The target is a GntR family transcriptional regulator from Enterobacteriaceae.

Target sequence: MEQAHTQLIAQLNERILAADNTPLYIKFAETVKNAVRSGVLEHGNILPGERDLSQLTGVSRITVRKAMQALEEEVW

Starting antibody Fv, with heavy (HC) and light (LC) chains each numbered sequentially: VH: EVKLEESGGGLVQPGRSMKLSCVASGFTSSDYRLNWVRQSPEKGLEWIAQILRVFKKLETYYSDSVKGRFTISRDDSKSSVYLQMKNLRSEDMGIYYCTWGNNKSDNWGQGTSVTVSS VL: DVVMTQTPLSLPVSLGDQASISCRSSQSVVYGNGLNLLHWYLQKPGQSPKLLIHRASNRFSGVPDRFSGSGSGTDFTLKISRVEAEDLGVYFCSQTFSEQYTFGGGTKLELK

In silico complex, binder last:
Amino acid sequence: MEQAHTQLIAQLNERILAADNTPLYIKFAETVKNAVRSGVLEHGNILPGERDLSQLTGVSRITVRKAMQALEEEVW
Amino acid sequence: EVKLEESGGGLVQPGRSMKLSCVASGFTSSDYRLNWVRQSPEKGLEWIAQILRVFKKLETYYSDSVKGRFTISRDDSKSSVYLQMKNLRSEDMGIYYCTWGNNKSDNWGQGTSVTVSS
Amino acid sequence: DVVMTQTPLSLPVSLGDQASISCRSSQSVVYGNGLNLLHWYLQKPGQSPKLLIHRASNRFSGVPDRFSGSGSGTDFTLKISRVEAEDLGVYFCSQTFSEQYTFGGGTKLELK
């Protein structure tokens, strides 16, 4: 797992634990978007697969898929 | 060699509008984070706006101090980024820099001066 | 907003001195597991700022090894082991952790 992926997963896990009413797929999508904005993820970085993201964060595969659809991202 | 050149600054009355341009030469890339940053003696360096591609979408972000008044945009066919400034105030006065960068590069123009005359 | 406070505001030195500049953020700027989104710039007279250190401790390309960055969380330090004339100017820290990017007020490194 790339160093960028490790940082993203850690941030996702922290965001998921935050107590607020934001839907989980939005929390997920926002965290990924902020990683790109901040340069934690660069253009051309491959995201972990949907299965790996689900396993490492404890978020359902359906929710991960919905988050990725919200980002309109098909590239890994 | 990458070179950035800002233009469009000058003297403007409060409440009026101005559009800044930044042209890059020496490269074309959609993966760079593009920013405007201003500098004044009173407030130092202030980040103003950012435009970047996040996956398939072009996203824009603004400092709270300019949100609703300024608009950042880009035209990749001209290797250019723009800052449309409306309803200018005295606190908007300063030198405006454009920046183009990623984790491997850091490019700043020489700046264009904006003077808001009261 | 994350407020970045630099000390000192002015740092008079002799050439060859060590110099140390502090940057403190009002909130943590740590992403994920220990990634400090804190950066250092130098602005020489008549020039635009140039990146020196990114992510607290990583020297940017072409930056001499006499520059080093350290710290984590909210407290960060830039050190120059032997000040040279080309190092004079104003140093700024910045953070890119929050949605609102902010800079420190600057530290002027100048000759005594």

All structures and effects on binding are a prediction model's presumably reasonable guesses, not measurements.

## Design 1

What happens if we enlarge two side chains with LC L37F and LC E99W?

The design ranks below its parent, the starting antibody, which we keep. LC F37 adds target S38 to leucine's contact with V40, and LC W99 retains the backbone hydrogen bond to target R37. However, LC Y31 loses target Q7, A35 and V40, suggesting that the added bulk displaces it.

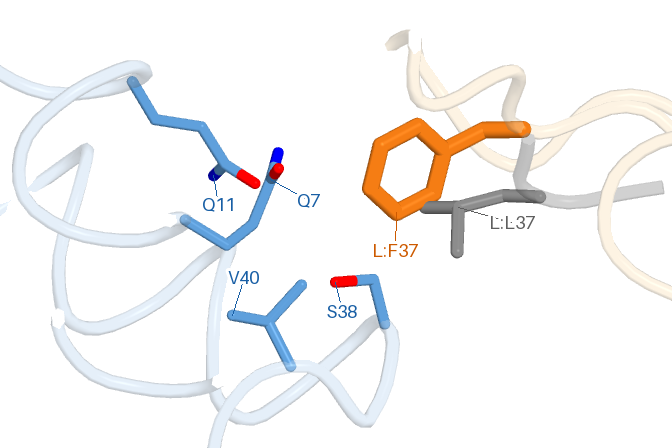
LC L37F near target Q7, Q11, S38 and V40, with the old side chain gray, the new orange and the target blue. Throughout, dashed lines are the polar contacts of just the one model drawn; only those that persist from model to model count as bonds in the text.

## Design 2

How do HC D31R, HC F55P and LC E99R fare?

They score far below the parent and are dropped. The complex cannot be modelled reliably. HC F55 had rested against target V32, L47 and L71, a hydrophobic patch that proline probably covers poorly, though either charge reversal could also contribute.

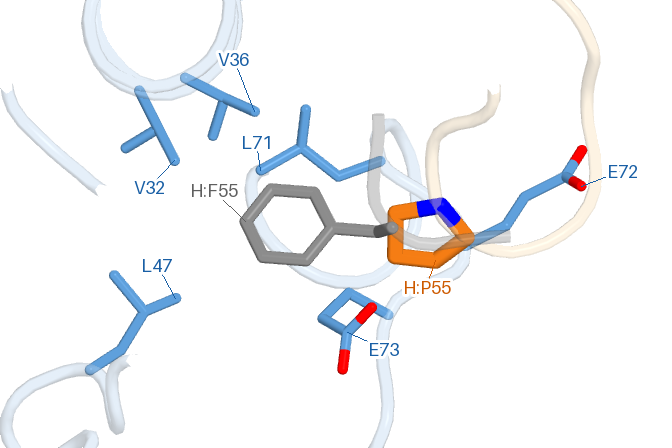
HC F55P overlaid on the parent's pose, near target V32, L47 and L71.

## Design 3

What about HC L52V, LC N33D and LC L37F?

This set ranks far worse, so the parent stays. The shorter HC V52 loses target V36, and LC D33 loses the backbone bond to target Q7. LC F37 again reaches target S38 while LC Y31 leaves target Q7 and A35, a repetition that casts suspicion on the phenylalanine.

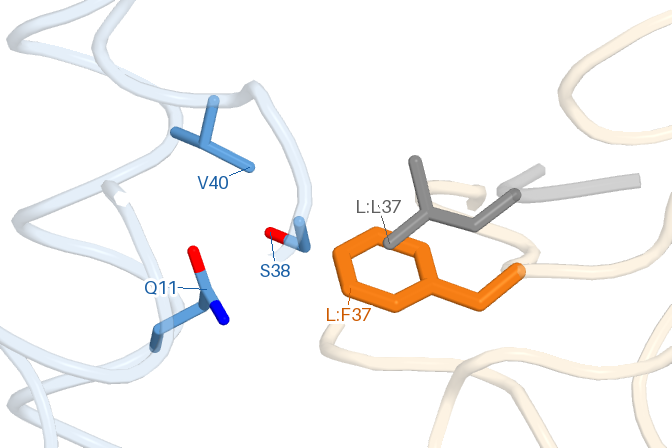
LC L37F beside target Q11, S38 and V40.

## Design 4

Suppose we introduce two asparagines, LC G32N and LC T96N: what follows?

The pair is expected to hurt and is left behind. LC residue 32 trades its backbone bond to target Q11 for bonds to E14, and LC N96 bonds to the backbone of target S38. Meanwhile LC Y31 loses target Q7, A35 and V40, which may outweigh the new hydrogen bonds.

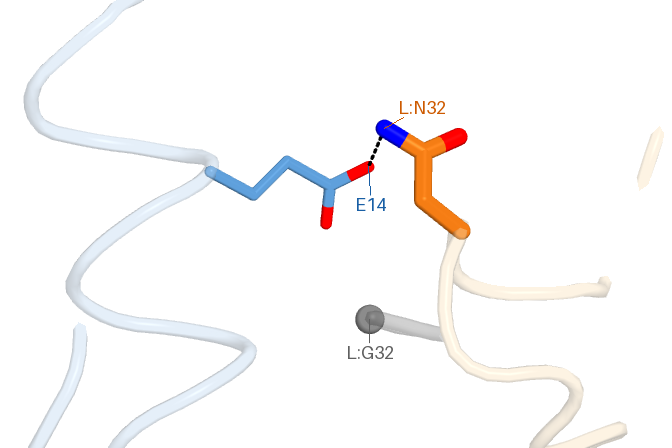
LC G32N beside target E14, with the parent overlaid on the new pose.

## Design 5

Where would you place HC V54L with LC Y31M?

It ranks far lower than the parent, which stays. No dependable binding arrangement emerges. HC V54 had touched target K33 and V36, while LC Y31 lay among target Q7, Q11, A35 and V40. Flexible methionine may be a poor substitute for that broad ring.

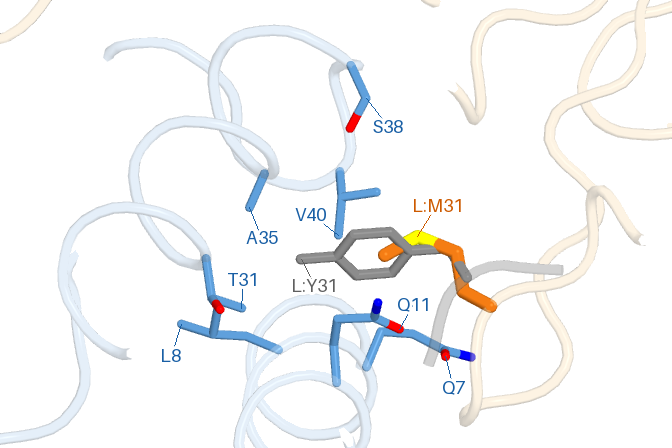
LC Y31M overlaid on the parent's pose, near target Q7, Q11, A35 and V40.

## Design 6

Do HC D31Y, HC N103K and LC L35H help or hurt?

They are expected to hurt greatly, and none is kept. The new contacts are uncertain. HC N103 had hydrogen bonded to target E42 and the G39 backbone, a geometry lysine may not reproduce despite its complementary charge. Histidine also brings polarity where LC L35 met target V40.

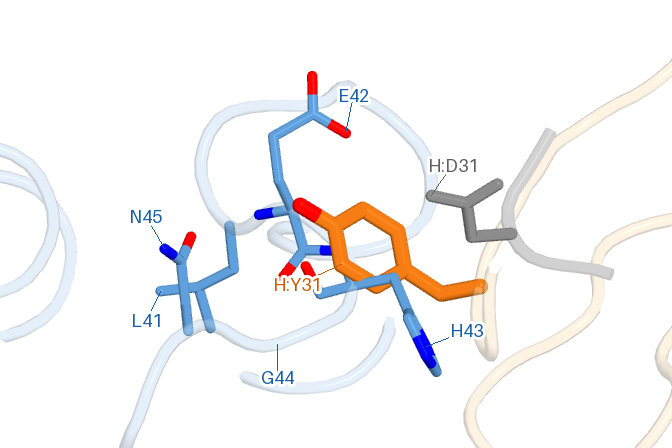
HC D31Y overlaid on the parent's pose, near target E42, H43 and G44.

## Design 7

What comes of HC Q50R, HC K56S and LC G32L?

The design scores below the parent and is set aside. In a shifted pose, HC S56 meets target V75, and LC L32 lies against target Q11 and E14 without glycine's backbone bond. HC residue 50 and HC Y61 both lose target R37, plausibly because the new arginine repels it.

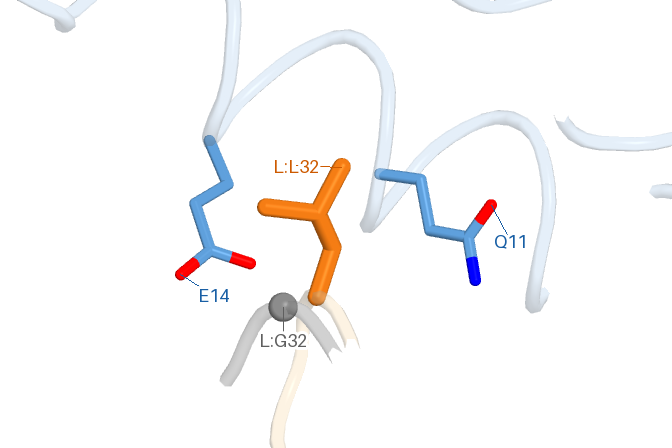
LC G32L near target Q11 and E14, with the parent overlaid on the new pose.

## Design 8

How would HC D31Y, LC Y31E and LC Y101F compare?

They rank far below the parent, which we retain. With no reliable placement, only the old contacts guide us. Glutamate puts charge where LC Y31 met nonpolar target A35 and V40, and LC F101 lacks the hydroxyl that presumably bonded to target R37. Either could be costly.

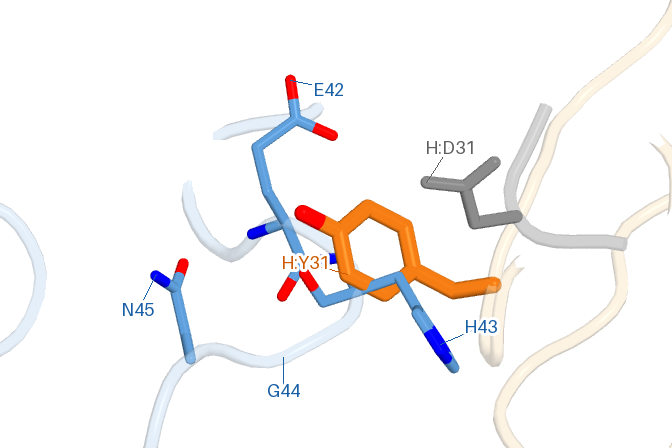
HC D31Y on the parent's pose, beside target E42, H43, G44 and N45.

## Design 9

What if one loop takes HC Q50W, HC V54Q and HC F55K together?

The result ranks far worse and is discarded. Its docking is unresolved. Tryptophan replaces a hydrogen bond partner of target R37, while polar side chains replace those covering target V36, V32, L47 and L71, probably a poor match for that greasy surface.

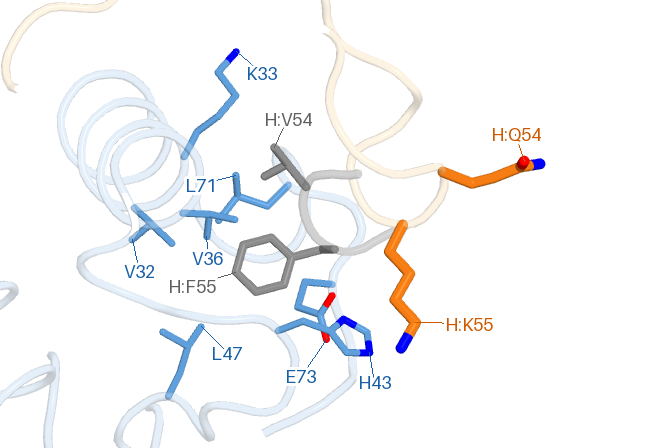
HC F55K and HC V54Q overlaid on the parent's pose, near target V32, K33, V36, L47 and L71.

## Design 10

And what do you expect from HC N103D with LC L37S?

The pair scores far below the parent, so neither edit stays. The model finds no trustworthy arrangement. Aspartate would put negative charge beside target E42, and serine would probably give up leucine's hydrophobic contact with target V40.

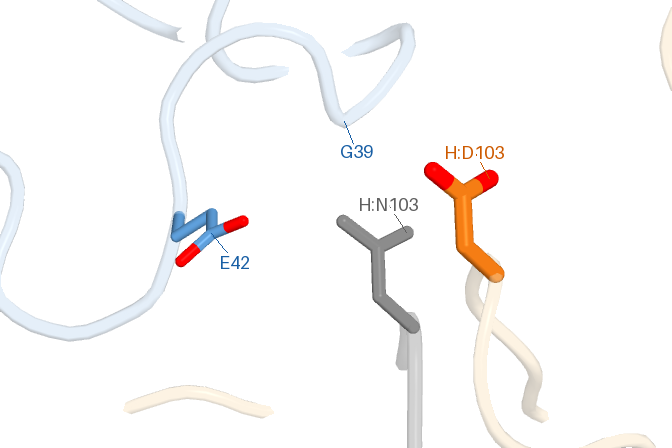
HC N103D with target G39 and E42.

## Design 11

How do HC D31E and LC L35F fare?

They rank higher, and this design becomes the parent. HC E31 keeps the contact with target H43, while LC F35 retains target Q7 and V40 and also reaches Q3. Nearby, LC N33 and G34 gain hydrogen bonds to target Q7, and LC Y31 bonds to the target T31 backbone, although LC R55 loses its bond to target G39. The larger ring may settle this loop, but neither edit is tested alone.

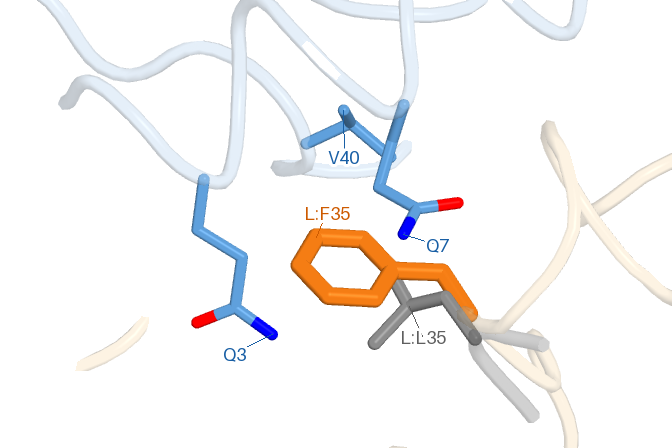
LC L35F beside target Q3, Q7 and V40.

## Design 12

What changes with HC L52Q and LC T96Y?

The design ranks about level with the parent, which stays. HC Q52 gives up leucine's contact with target R37 but still touches V36 and bonds to its backbone, perhaps an even trade. LC Y96, like threonine, only grazes target S38.

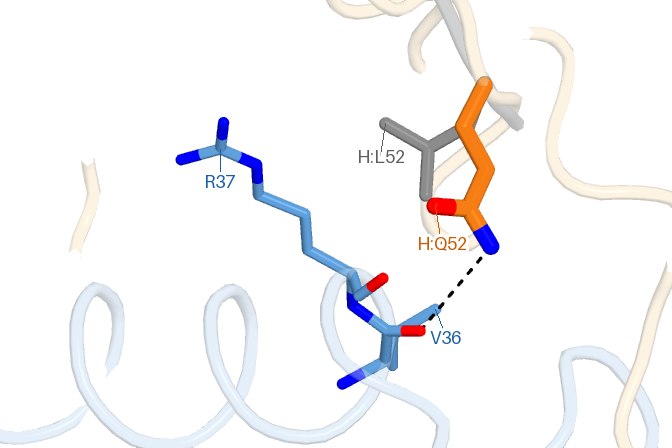
HC L52Q beside target V36 and R37.

## Design 13

Where do HC K56Y and LC L37S land?

They rank far lower and are dropped. No convincing complex is predicted. HC K56 had only brushed target E72 and E74, whereas LC L37 sat against target V40. Serine also appeared in design 10, making it the likelier cause, though it is never isolated.

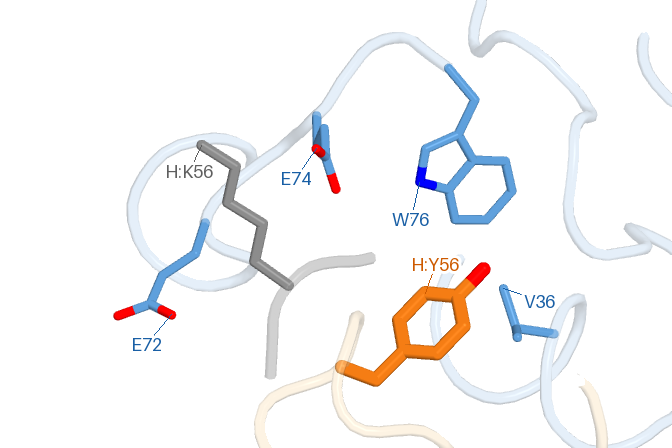
HC K56Y overlaid on the parent's pose, near target V36, E72, E74 and W76.

## Design 14

What if HC L52I and HC K56R accompany the reversion LC F35L?

The design scores about the same, so the parent remains, with LC F35. HC I52 preserves contact with target V36 and R37, and HC R56 finds no stable partner. LC L35 loses target Q3 and V40, but HC Q50 and LC R55 gain bonds to the target backbone. Either these compensate, or the phenylalanine matters less than design 11 suggests.

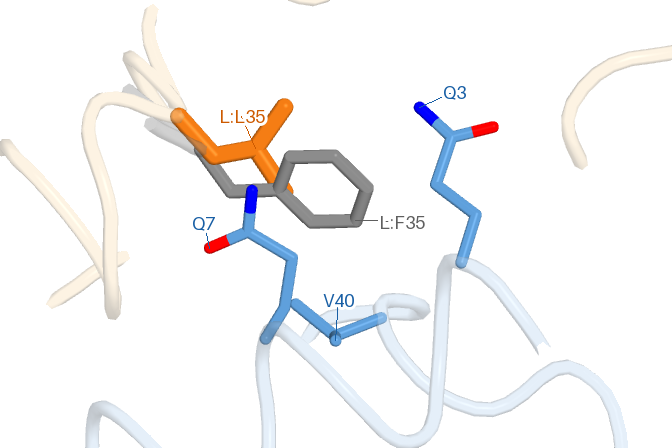
LC F35L beside target Q3, Q7 and V40.

## Design 15

Do HC V54M, HC G101A and LC E99Q help or hurt?

They are expected to help, and all three enter the new parent. HC M54 touches target K33 and V36 as valine did, HC A101 makes no lasting contact, and LC Q99 keeps the backbone bond to target R37. HC Q50 gains a bond to that arginine's backbone, but the contacts do not reveal which edit is responsible.

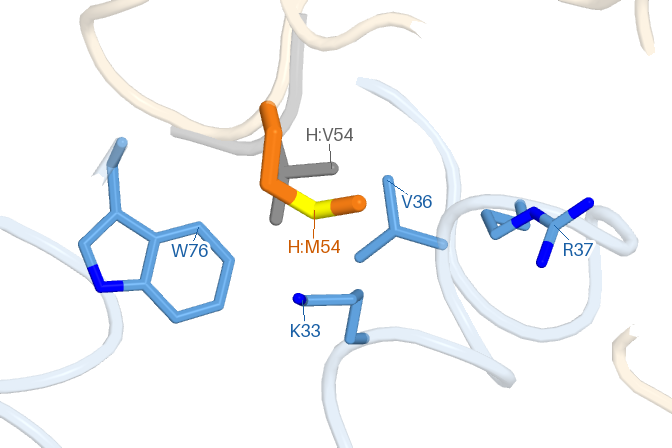
HC V54M near target K33, V36, R37 and W76.

## Design 16

What do HC F55T, HC N103D and LC Y31M produce?

The design ranks far worse, and the parent stands. The antibody adopts a different pose: HC T55 leaves the hydrophobic patch for the target S60 backbone, HC D103 loses target G39 and E42, and LC M31 moves to target E14, R15 and A18. Replacing several anchors together probably leaves too little to hold the original pose.

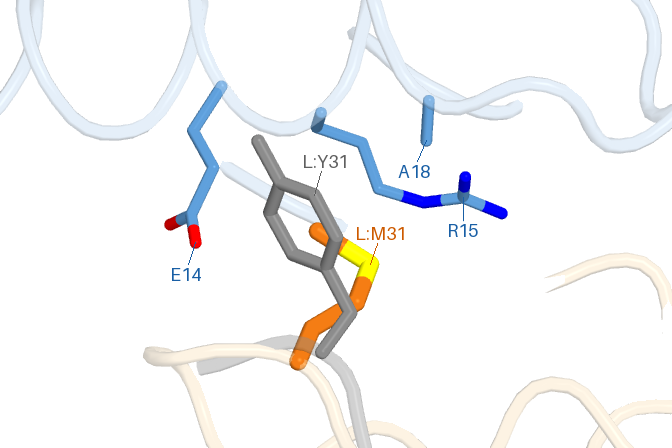
LC Y31M near target E14, R15 and A18, with the parent overlaid on the new pose.

## What does this target want?

Design 15 ranks best overall, carrying HC D31E, V54M and G101A with LC L35F and E99Q. Its interface is predicted with moderate confidence.

Final sequence: VH: EVKLEESGGGLVQPGRSMKLSCVASGFTSSEYRLNWVRQSPEKGLEWIAQILRMFKKLETYYSDSVKGRFTISRDDSKSSVYLQMKNLRSEDMGIYYCTWANNKSDNWGQGTSVTVSS VL: DVVMTQTPLSLPVSLGDQASISCRSSQSVVYGNGFNLLHWYLQKPGQSPKLLIHRASNRFSGVPDRFSGSGSGTDFTLKISRVEAEDLGVYFCSQTFSQQYTFGGGTKLELK

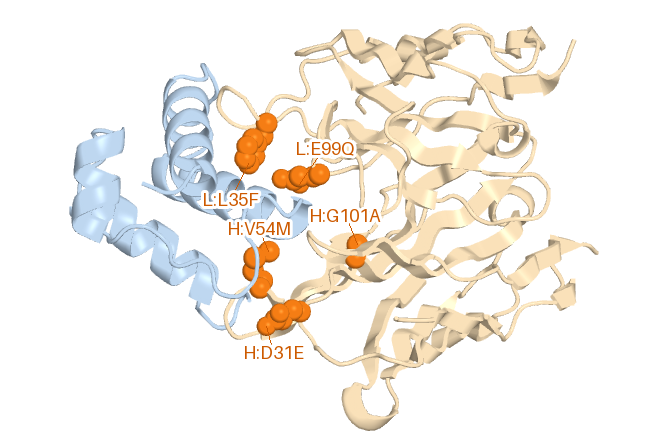
The final complex, with the target pale blue, the binder pale orange and side chains that differ from the start as orange spheres.

Because the edits always come in groups, preferences at single positions are inferences. The predictions favor aromatic anchors: HC F55 on target V32, L47 and L71, and LC Y31 among target Q7, Q11, A35 and V40. Near target V40, they favor leucine at LC 37 and phenylalanine or leucine at LC 35. Near target V36, methionine or valine suits HC 54, while HC 52 appears to accept leucine, isoleucine or glutamine.

For the target's charged residues, they favor neutral hydrogen bond partners: HC Q50 and LC Y101 at target R37, and HC N103 at target E42 and the nearby G39 backbone.

They disfavor designs that remove the aromatic anchors, put charge at HC 50 or HC 103, swap LC L37 for serine or phenylalanine, or give LC G32 a larger side chain. New contacts seem to be worth little when they dislodge LC Y31.